# Recognition of a bacterial VOC family protein by a minibinder

The target was a bacterial VOC family protein: MHLQPYLFFKGDCEAAFKFYERCLGGKIEALLTHAGTPAEKQVPAEWRNKIMHARLVVGDAVLMGSDAPPEHHKTPQGFSVSIHVTDPSEAERVFRALADNGNVTMPMAATFWAQRFGMLVDKFGTPWMVNCPLAS

The minibinder began with this sequence: GKYLYDEGGYDAKYEDENGIYSVISAYSMDGFDLEVFLQDDYSEDDEEVKVLFLVRDKSGEELASSALMPKKLVMEYPDEIAQLIIYTFQNYPQ

A model of the two together, with the target as the first chain:
Amino acid sequence: MHLQPYLFFKGDCEAAFKFYERCLGGKIEALLTHAGTPAEKQVPAEWRNKIMHARLVVGDAVLMGSDAPPEHHKTPQGFSVSIHVTDPSEAERVFRALADNGNVTMPMAATFWAQRFGMLVDKFGTPWMVNCPLAS
Amino acid sequence: GKYLYDEGGYDAKYEDENGIYSVISAYSMDGFDLEVFLQDDYSEDDEEVKVLFLVRDKSGEELASSALMPKKLVMEYPDEIAQLIIYTFQNYPQ
């Protein structure tokens, strides 16, 4: 059994997933549009080339997403995607990369329970935590 | 195009001007049926493969369309392709 995040975007899913690939160092396995599928005729004409399904693999982890219909899209809230990184320098790099043109809600710093921890909302509205746990 | 093996389910094949396809997923919903076919003659070196979709409504009208799709997704998760199409139909009622 695997739990995998599925994110919804307002039409910028492709840009978001290309950004996440750059920040996290994974590989995009899919960026499917509605074009050429039966879904093409179900969506508004301007939505044809928006993302029906995106899939990014980072090591053993998978992040998925799509562009939600505008009348169904809601700003992400009440959750965060938590990234765990064992190298504190990598945690700082990932945090800075994701925070580019975003909003830092808790600056990256050491805490009594983590070598590095920070929280942010990225420029696409996705809330993140980056956690480098204490060394053993 | 036309079905080549009229057994339903197992050995369903479909032929059009581009070649022969084999069923990889099928889904029935209230109001329509969806069948997903993979083109038989793809290369092991291909990153993308051709997929054919057949949708039939209650009146028996059939629509065919095709797209190139990532081979890994088609081979590992064929039913999820069908589910993505079904989800779109459910969330964009006509």
């Amino acid at each position: 059994m695997h739990l995998q995040p599925y994110l919804f975007f307002k039409g910028d899913c492709e840009a978001a997933f290309k950004f996440y690939e750059r920040c996290l160092g994974g590989k995009i396995e899919a960026l499917l549009t509605h074009a050429g599928t039966p879904a093409e005729k179900q969506v508004p004409a301007e939505w044809r080339n928006k993302i029906m399904h995106a899939r990014l693999v980072v090591g053993d982890a998978v992040l998925m997403g799509s562009d939600a219909p505008p009348e169904h899209h809601k700003t992400p809230q009440g959750f965060s995607v938590s990234i765990h990184v064992t190298d504190p320098s990598e945690a700082e790099r990932v945090f800075r990369a994701l925070a580019d043109n975003g909003n830092v809600t808790m600056p990256m710093a050491a805490t009594f329970w983590a070598q590095r921890f920070g929280m942010l909302v990225d420029k696409f509205g996705t809330p993140w935590m980056v956690n480098c746990p204490l060394a053993s | 195009g036309k079905y080549l093996y009229d057994e339903g389910g197992y050995d369903a094949k479909y032929e059009d001007e581009n070649g022969i396809y084999s069923v990889i997923s099928a889904y029935s919903m209230d109001g329509f049926d969806l069948e997903v076919f993979l083109q038989d003659d793809y290369s092991e070196d291909d990153e993308e493969v051709k997929v054919l979709f057949l949708v039939r409504d209650k009146s028996g009208e059939e629509l065919a369309s095709s797209a190139l799709m990532p081979k890994k997704l088609v081979m590992e998760y064929p039913d999820e392709i069908a589910q993505l199409i079904i989800y779109t139909f459910q969330n964009y009622p006509q």

All structures and binding changes described here were predicted by computation, and none was observed in an experiment.

## The binder's helices

The first mutant carried phenylalanine in place of Leu73, a residue of the binder's first helix that rested against target Leu32. The change was predicted to boost binding, and this mutant became the current lead. The ring kept the contact with Leu32 and also reached Ala30, His53 and Arg55 on the target's strands. A broad, flat side chain probably covered this patch better than leucine could.

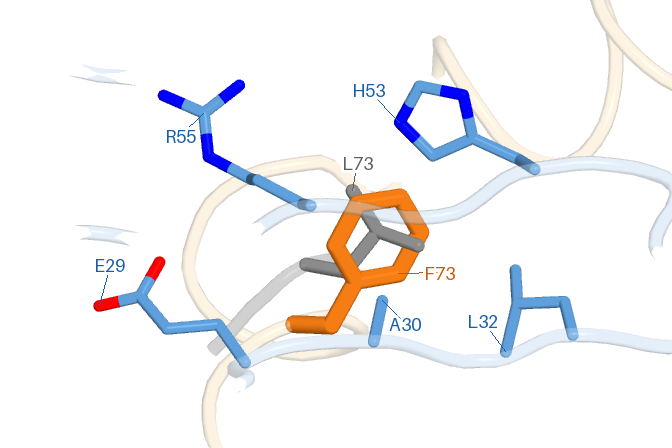
Phenylalanine (orange) in place of binder Leu73 (gray), with target Glu29, Ala30, Leu32, His53 and Arg55 in blue. Dashes in these pictures mark polar contacts in a single prediction; a bond that most other predictions lack is treated as absent in the text.

In the second helix, binder Thr88 touched target Ala39. With isoleucine in its place, predicted binding stayed about level, and the change was not kept. Isoleucine additionally reached target Gln42 and Met52, and binder Glu80 engaged target His53 and Arg55. However, binder Lys72 lost its salt bridge to target Glu29, and binder Leu84 and Ile85 gave up some packing. The gains and losses may have cancelled.

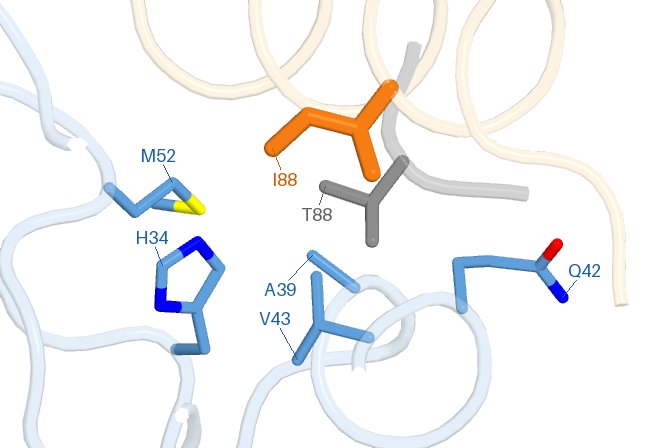
Isoleucine in place of binder Thr88, near target Ala39, Gln42 and Met52.

## Aromatic side chains and their neighbors

Leucine was next tried in place of Phe53, which lay on the binder's fifth strand against target Thr37 and Pro38. This was predicted to diminish binding sharply. Leucine still touched both residues, and binder Leu63 reached target Lys41, but the backbone hydrogen bond between binder Ser66 and target Gly36 disappeared. The phenyl ring may have held this stretch of the target at the spacing needed for the backbones to pair.

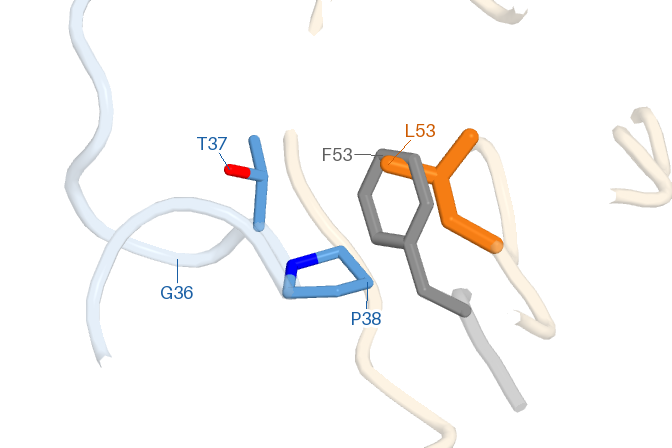
Leucine in place of binder Phe53, beside target Gly36, Thr37 and Pro38.

A double mutant combined asparagine in place of Ser66, the backbone partner of target Gly36, with threonine in place of Tyr92, a binder loop residue that lay against target Gln42, Val43, Pro44 and Pro69. Together they were predicted to diminish binding. Asparagine preserved the backbone bond, whereas threonine reached only Gln42. Loss of the ring's coverage was the likelier cause, although the two changes were not separated.

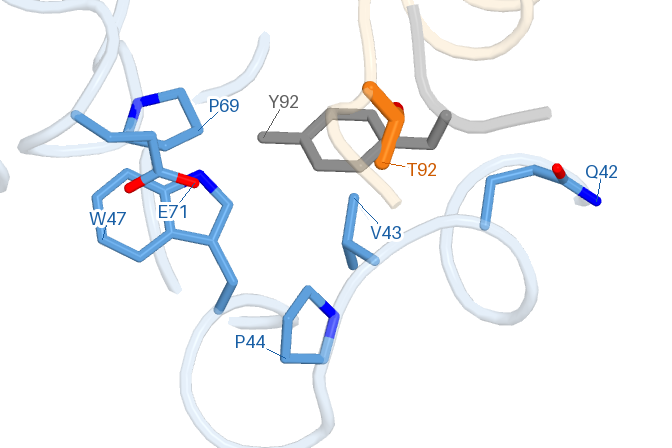
Threonine in place of binder Tyr92, with target Gln42, Val43, Pro44 and Pro69.

Leucine in place of Tyr92 altered the same loop contacts while leaving binder Ser66 alone. Predicted binding fell below that of the current lead. Leucine only grazed target Gln42 and Val43, and target Arg55 exchanged a hydrogen bond with binder Tyr77 for a salt bridge with binder Glu80. Both replacements of Tyr92 suggested that the position needed the reach of a large ring, for which hydrophobicity alone was no substitute.

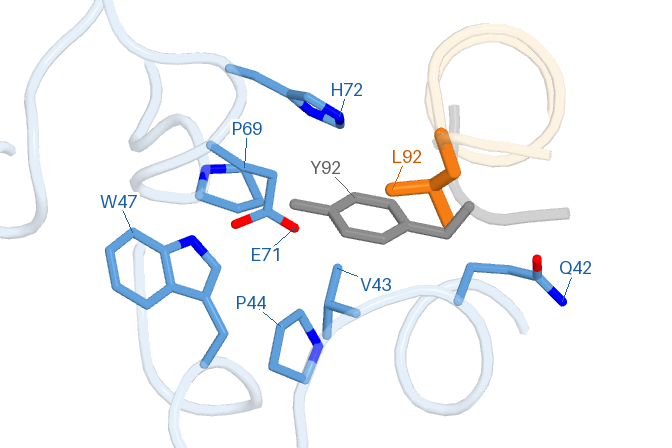
Leucine in place of binder Tyr92, with target Gln42, Val43, Pro44 and Pro69.

Binder Phe73 spanned target Ala30, Leu32, His53 and Arg55. Tryptophan in its place was predicted to diminish binding greatly. The indole retained the first three partners but missed Arg55, and binder Ile85 parted from target Met52. The bulkier ring may have disturbed the seating of the helices, though these modest contact losses did not fully explain so large an effect.

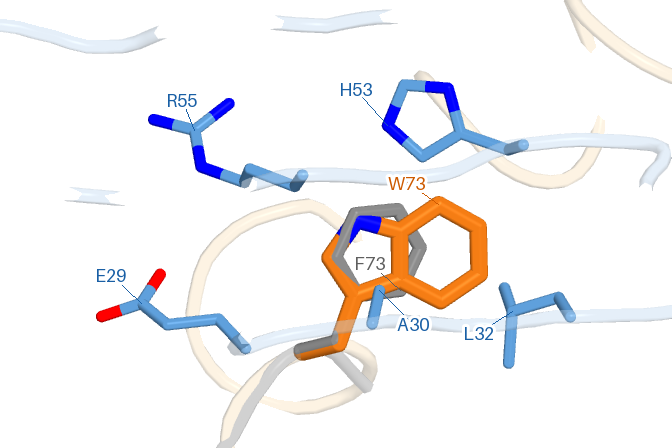
Tryptophan in place of binder Phe73, near target Ala30, Leu32, His53 and Arg55.

The next mutant had leucine in place of Phe89, a residue of the binder's second helix that contacted target Pro38 and Gln42. Binding was predicted to diminish. Leucine met only Gln42, which suggested that the ring's value lay in bridging the two target residues.

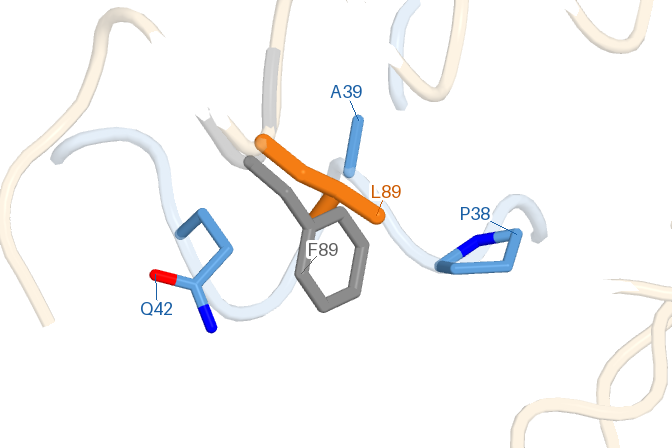
Leucine in place of binder Phe89, beside target Pro38, Ala39 and Gln42.

Valine in place of Phe89 offered target Pro38 and Gln42 a shorter, beta-branched side chain. It too was predicted to diminish binding, so the current lead kept phenylalanine. The Pro38 contact was again missing, probably because neither aliphatic residue extended far enough.

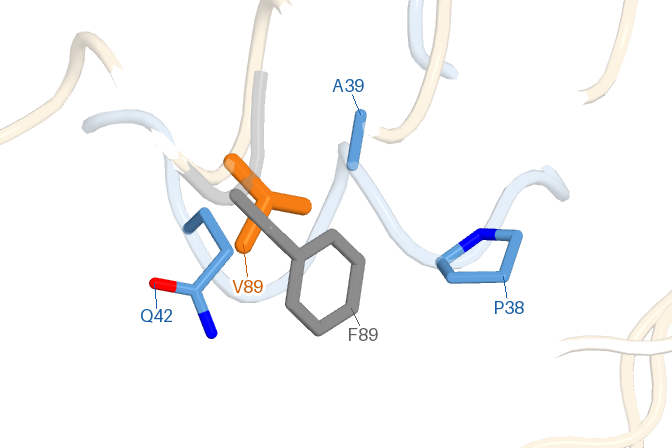
Valine in place of binder Phe89, beside target Pro38, Ala39 and Gln42.

Both binder helices were then changed at once, with leucine in place of Lys72 and methionine in place of Ile85. The lysine had formed a salt bridge with target Glu29, and the isoleucine had nestled among target Thr37, Pro38 and Met52. The pair was predicted to diminish binding severely, and the mutant could not be placed reliably on the target. Removal of the charge pair, substitution of a flexible side chain for a compact one, or both could have been responsible.

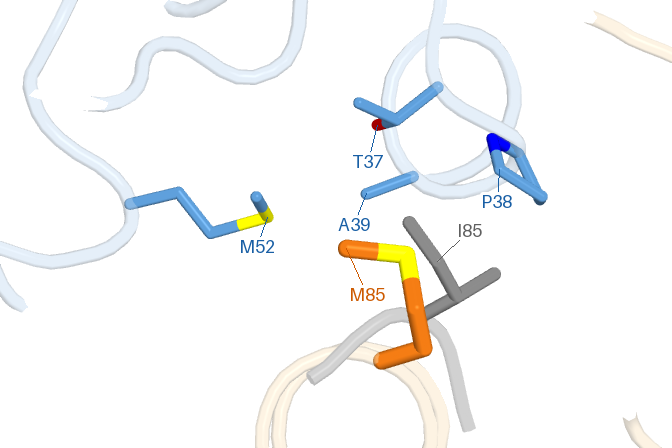
Methionine in place of binder Ile85, with target Thr37, Pro38, Ala39 and Met52.

Another double mutant had leucine in place of Phe53, which touched target Thr37 and Pro38, and valine in place of Phe73, which covered target Ala30, Leu32, His53 and Arg55. Predicted binding dropped steeply, and no dependable bound arrangement emerged. Leucine at binder position 53 had already been very costly alone, so the valine's share could not be judged.

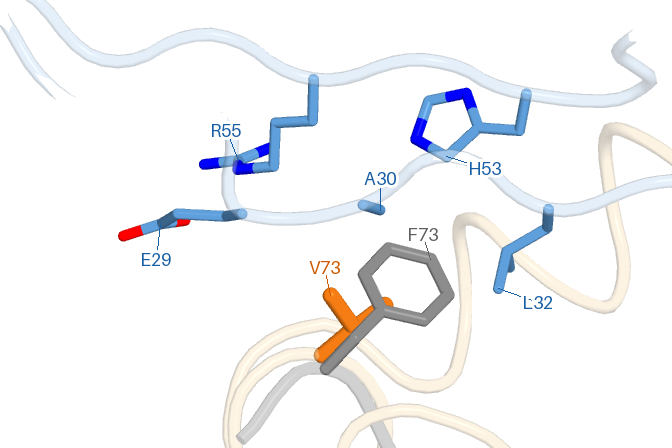
Valine in place of binder Phe73, near target Ala30, Leu32, His53 and Arg55.

## Around target Gly36 and Arg55

On the binder's sixth strand, Ser65 made a hydrogen bond to the backbone of target Gly36. Leucine in place of this serine was predicted to diminish binding. Lacking a hydroxyl, it instead leaned on target Pro38 and Lys41. The neighboring backbone bond between binder Ser66 and target Gly36 also vanished, as did the contact of binder Ile85 with target Met52. The new packing apparently did not repay these losses.

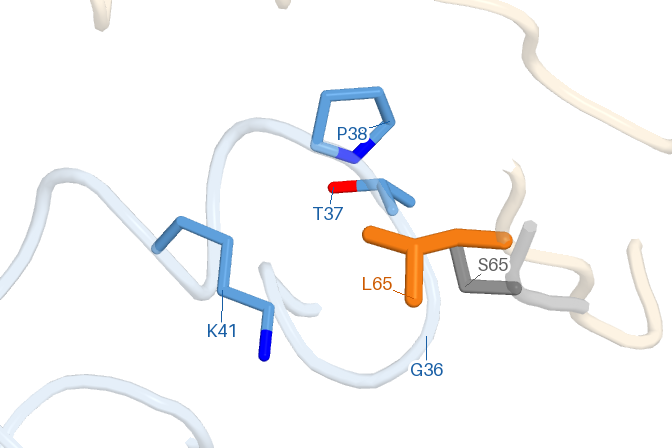
Leucine in place of binder Ser65, with target Gly36, Thr37, Pro38 and Lys41.

Histidine was introduced in place of Tyr77, a binder loop residue that lay against target Arg55 and hydrogen-bonded to it. The change was predicted to boost binding and joined Phe73 in the current lead. Histidine preserved both interactions, while binder Glu80 gained a salt bridge to target Arg55 and both packing and a hydrogen bond with target His53. Binder Pro70, Leu84 and Ile85 lost some packing. The smaller ring may have made room for Glu80, although similar Glu80 contacts had brought no net gain in the mutant with isoleucine at position 88.

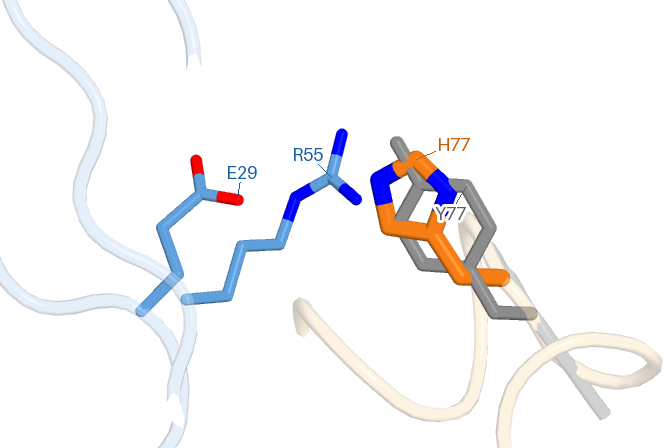
Histidine in place of binder Tyr77, near target Glu29 and Arg55.

Tyrosine in place of Phe53 added a hydroxyl to the binder ring that faced target Thr37 and Pro38. This was predicted to diminish binding. Tyrosine retained only Pro38, and binder Ser65, Ser66 and Ala67 all lost their hold on target Gly36, while binder Leu63 and Ile81 made new contacts with target Pro38 and Leu32, respectively. As with leucine, an altered shape here seemed to unsettle the nearby backbone pairing.

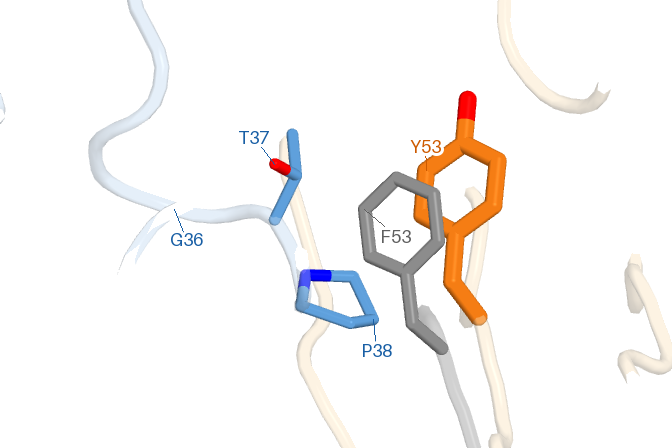
Tyrosine in place of binder Phe53, beside target Gly36, Thr37 and Pro38.

The following mutant carried aspartate in place of Ser66, whose backbone paired with target Gly36, and proline in place of Leu84, a second-helix residue then touching target Tyr6 and His53. The combination was predicted to boost binding, and both changes entered the current lead. Aspartate maintained the backbone bond, and proline sat against target Met52 and His53. Binder Glu80 added packing against target Arg55, and binder Ile85 regained target Thr37. Proline often disrupts helices, but here its compact ring may have let the helix settle closer. Neither change was tested alone, so neither could be given the credit.

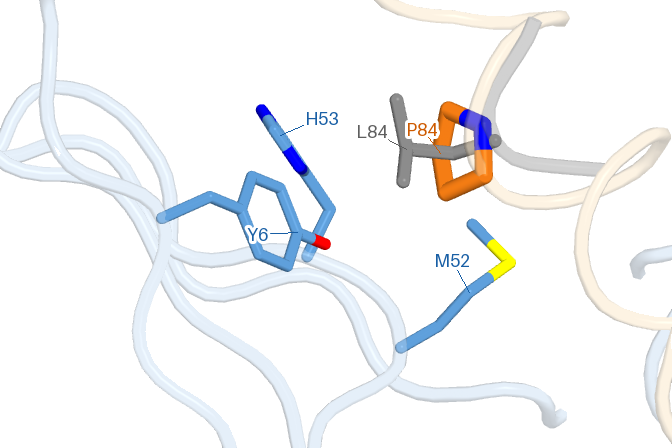
Proline in place of binder Leu84, with target Tyr6, Met52 and His53.

Binder His77 offered target Arg55 both a ring surface and a hydrogen bond. With isoleucine in its place, binding was predicted to diminish drastically. The complex was too uncertain for contacts to be assigned, but a branched hydrocarbon could not have supplied the side-chain hydrogen bond and probably made a poor neighbor for the charged arginine.

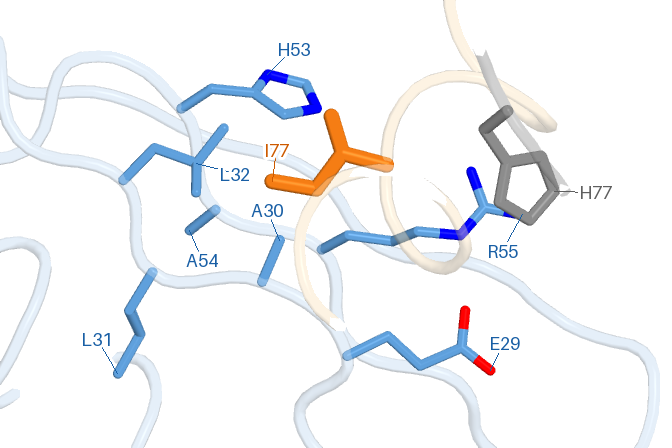
Isoleucine in place of binder His77, overlaid on the earlier design's pose, with target Glu29, Leu32, His53 and Arg55.

## The binder's strands and the loop between its helices

Two strand positions were changed together, with valine in place of Leu34 and valine in place of Phe53. The leucine had only brushed target Pro38, whereas the phenylalanine had pressed against target Thr37 and Pro38. The pair was predicted to diminish binding. Binder Val34 made no lasting contact, and Val53 reached only Pro38. Binder Asp66 lost its backbone bond to target Gly36, and binder Ile85 left target Thr37 and Pro38. New contacts from binder Leu63 to target Lys41, and from binder Tyr92 to target Val43 and Trp47, apparently did not compensate. The pattern resembled other replacements of Phe53, though Val34 may have contributed.

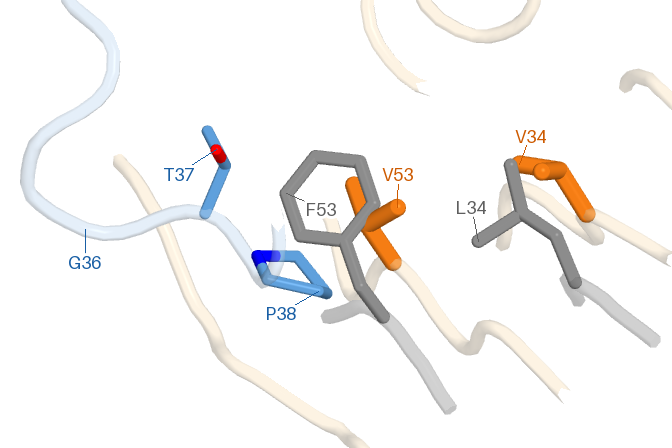
Valines in place of binder Phe53 and Leu34, near target Gly36, Thr37 and Pro38.

Ser25, on the binder's third strand, had no persistent contact with the target. Proline in its place was predicted to diminish binding. It also stayed clear of the target, so the contacts offered no explanation. Because proline lacks a backbone amide hydrogen, it may have disturbed the sheet supporting the interface.

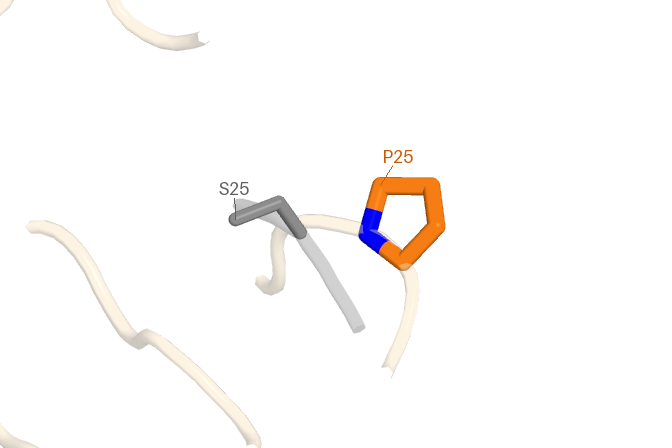
Proline in place of binder Ser25, with no target residue near enough to be shown.

Aspartate was tried in place of His77, the binder ring that lay on target Arg55 and hydrogen-bonded to it. The change was predicted to diminish binding. Despite its complementary charge, aspartate formed no stable contact with the target, and binder Phe73 lost target Leu32 and His53. Binder Leu63 and Pro70 gained packing, and binder Glu76 no longer lay near the like-charged target Glu29, but this seemingly fell short. Aspartate was probably too short to replace a polar ring.

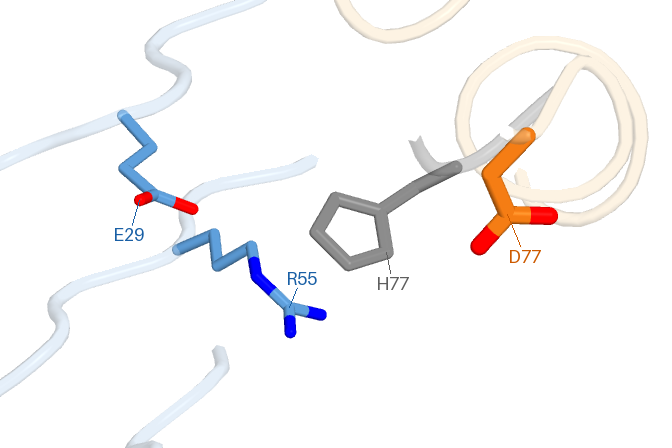
Aspartate in place of binder His77, with target Glu29 and Arg55.

Leucine in place of Phe53 was also examined in the current lead, where the ring still met target Thr37 and Pro38. Once more it was predicted to diminish binding greatly. Leucine retained both partners, but binder Ser65, Asp66 and Ala67 all lost their interactions with target Gly36. Ser65 instead touched target Thr37, and binder Leu63 reached target Pro38 and Lys41, suggesting that the target segment had slipped along the binder's sheet.

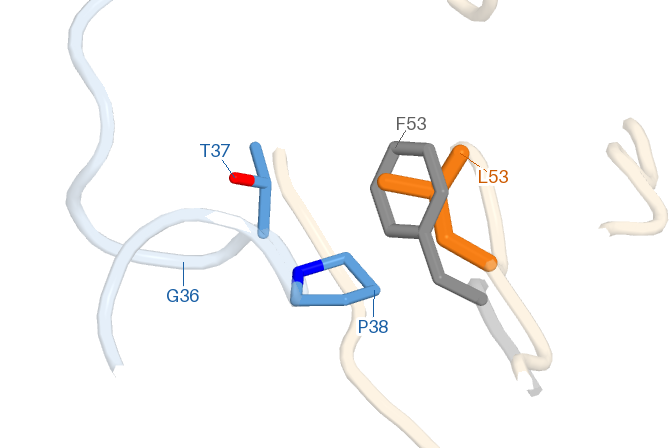
Leucine in place of binder Phe53, with target Gly36, Thr37 and Pro38.

## The interface as a whole

The best design combined Asp66, Phe73, His77 and Pro84, which together were predicted to boost binding greatly over the start. Its complex was modelled with confidence, and its sequence was: GKYLYDEGGYDAKYEDENGIYSVISAYSMDGFDLEVFLQDDYSEDDEEVKVLFLVRDKSGEELASDALMPKKFVMEHPDEIAQPIIYTFQNYPQ

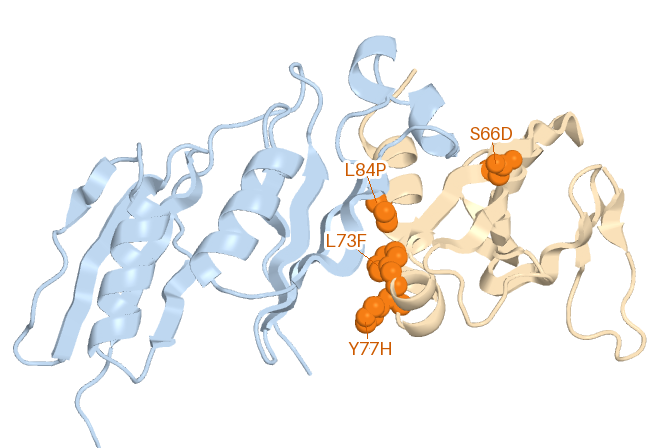
The whole final complex, with the target pale blue, the binder pale orange and the side chains that differ from the start as orange spheres.

At target Gly36, Thr37 and Pro38, the predictions favored phenylalanine at binder position 53, a small hydrogen-bonding serine at 65 and an intact backbone bond from 66, which survived with serine, asparagine or aspartate there. Over the target's strands, they favored phenylalanine at binder position 73 and a polar ring, preferably histidine, at 77, with binder Glu80 engaging target His53 and Arg55. Binder Pro84 was favored in company with Asp66. Aromatic reach was preferred at binder position 89, bridging target Pro38 and Gln42, and at 92, whose tyrosine finally lay against target Ala68, Pro69 and His72.

The predictions disfavored every tested replacement of binder Phe53, as well as tryptophan at 73, isoleucine or aspartate at 77, leucine at 65, smaller nonaromatic residues at 89 and 92, proline at strand position 25, and the joint replacement of Lys72 and Ile85. Extra packing elsewhere never made up for predicted binding in mutants that had lost the backbone bond to target Gly36.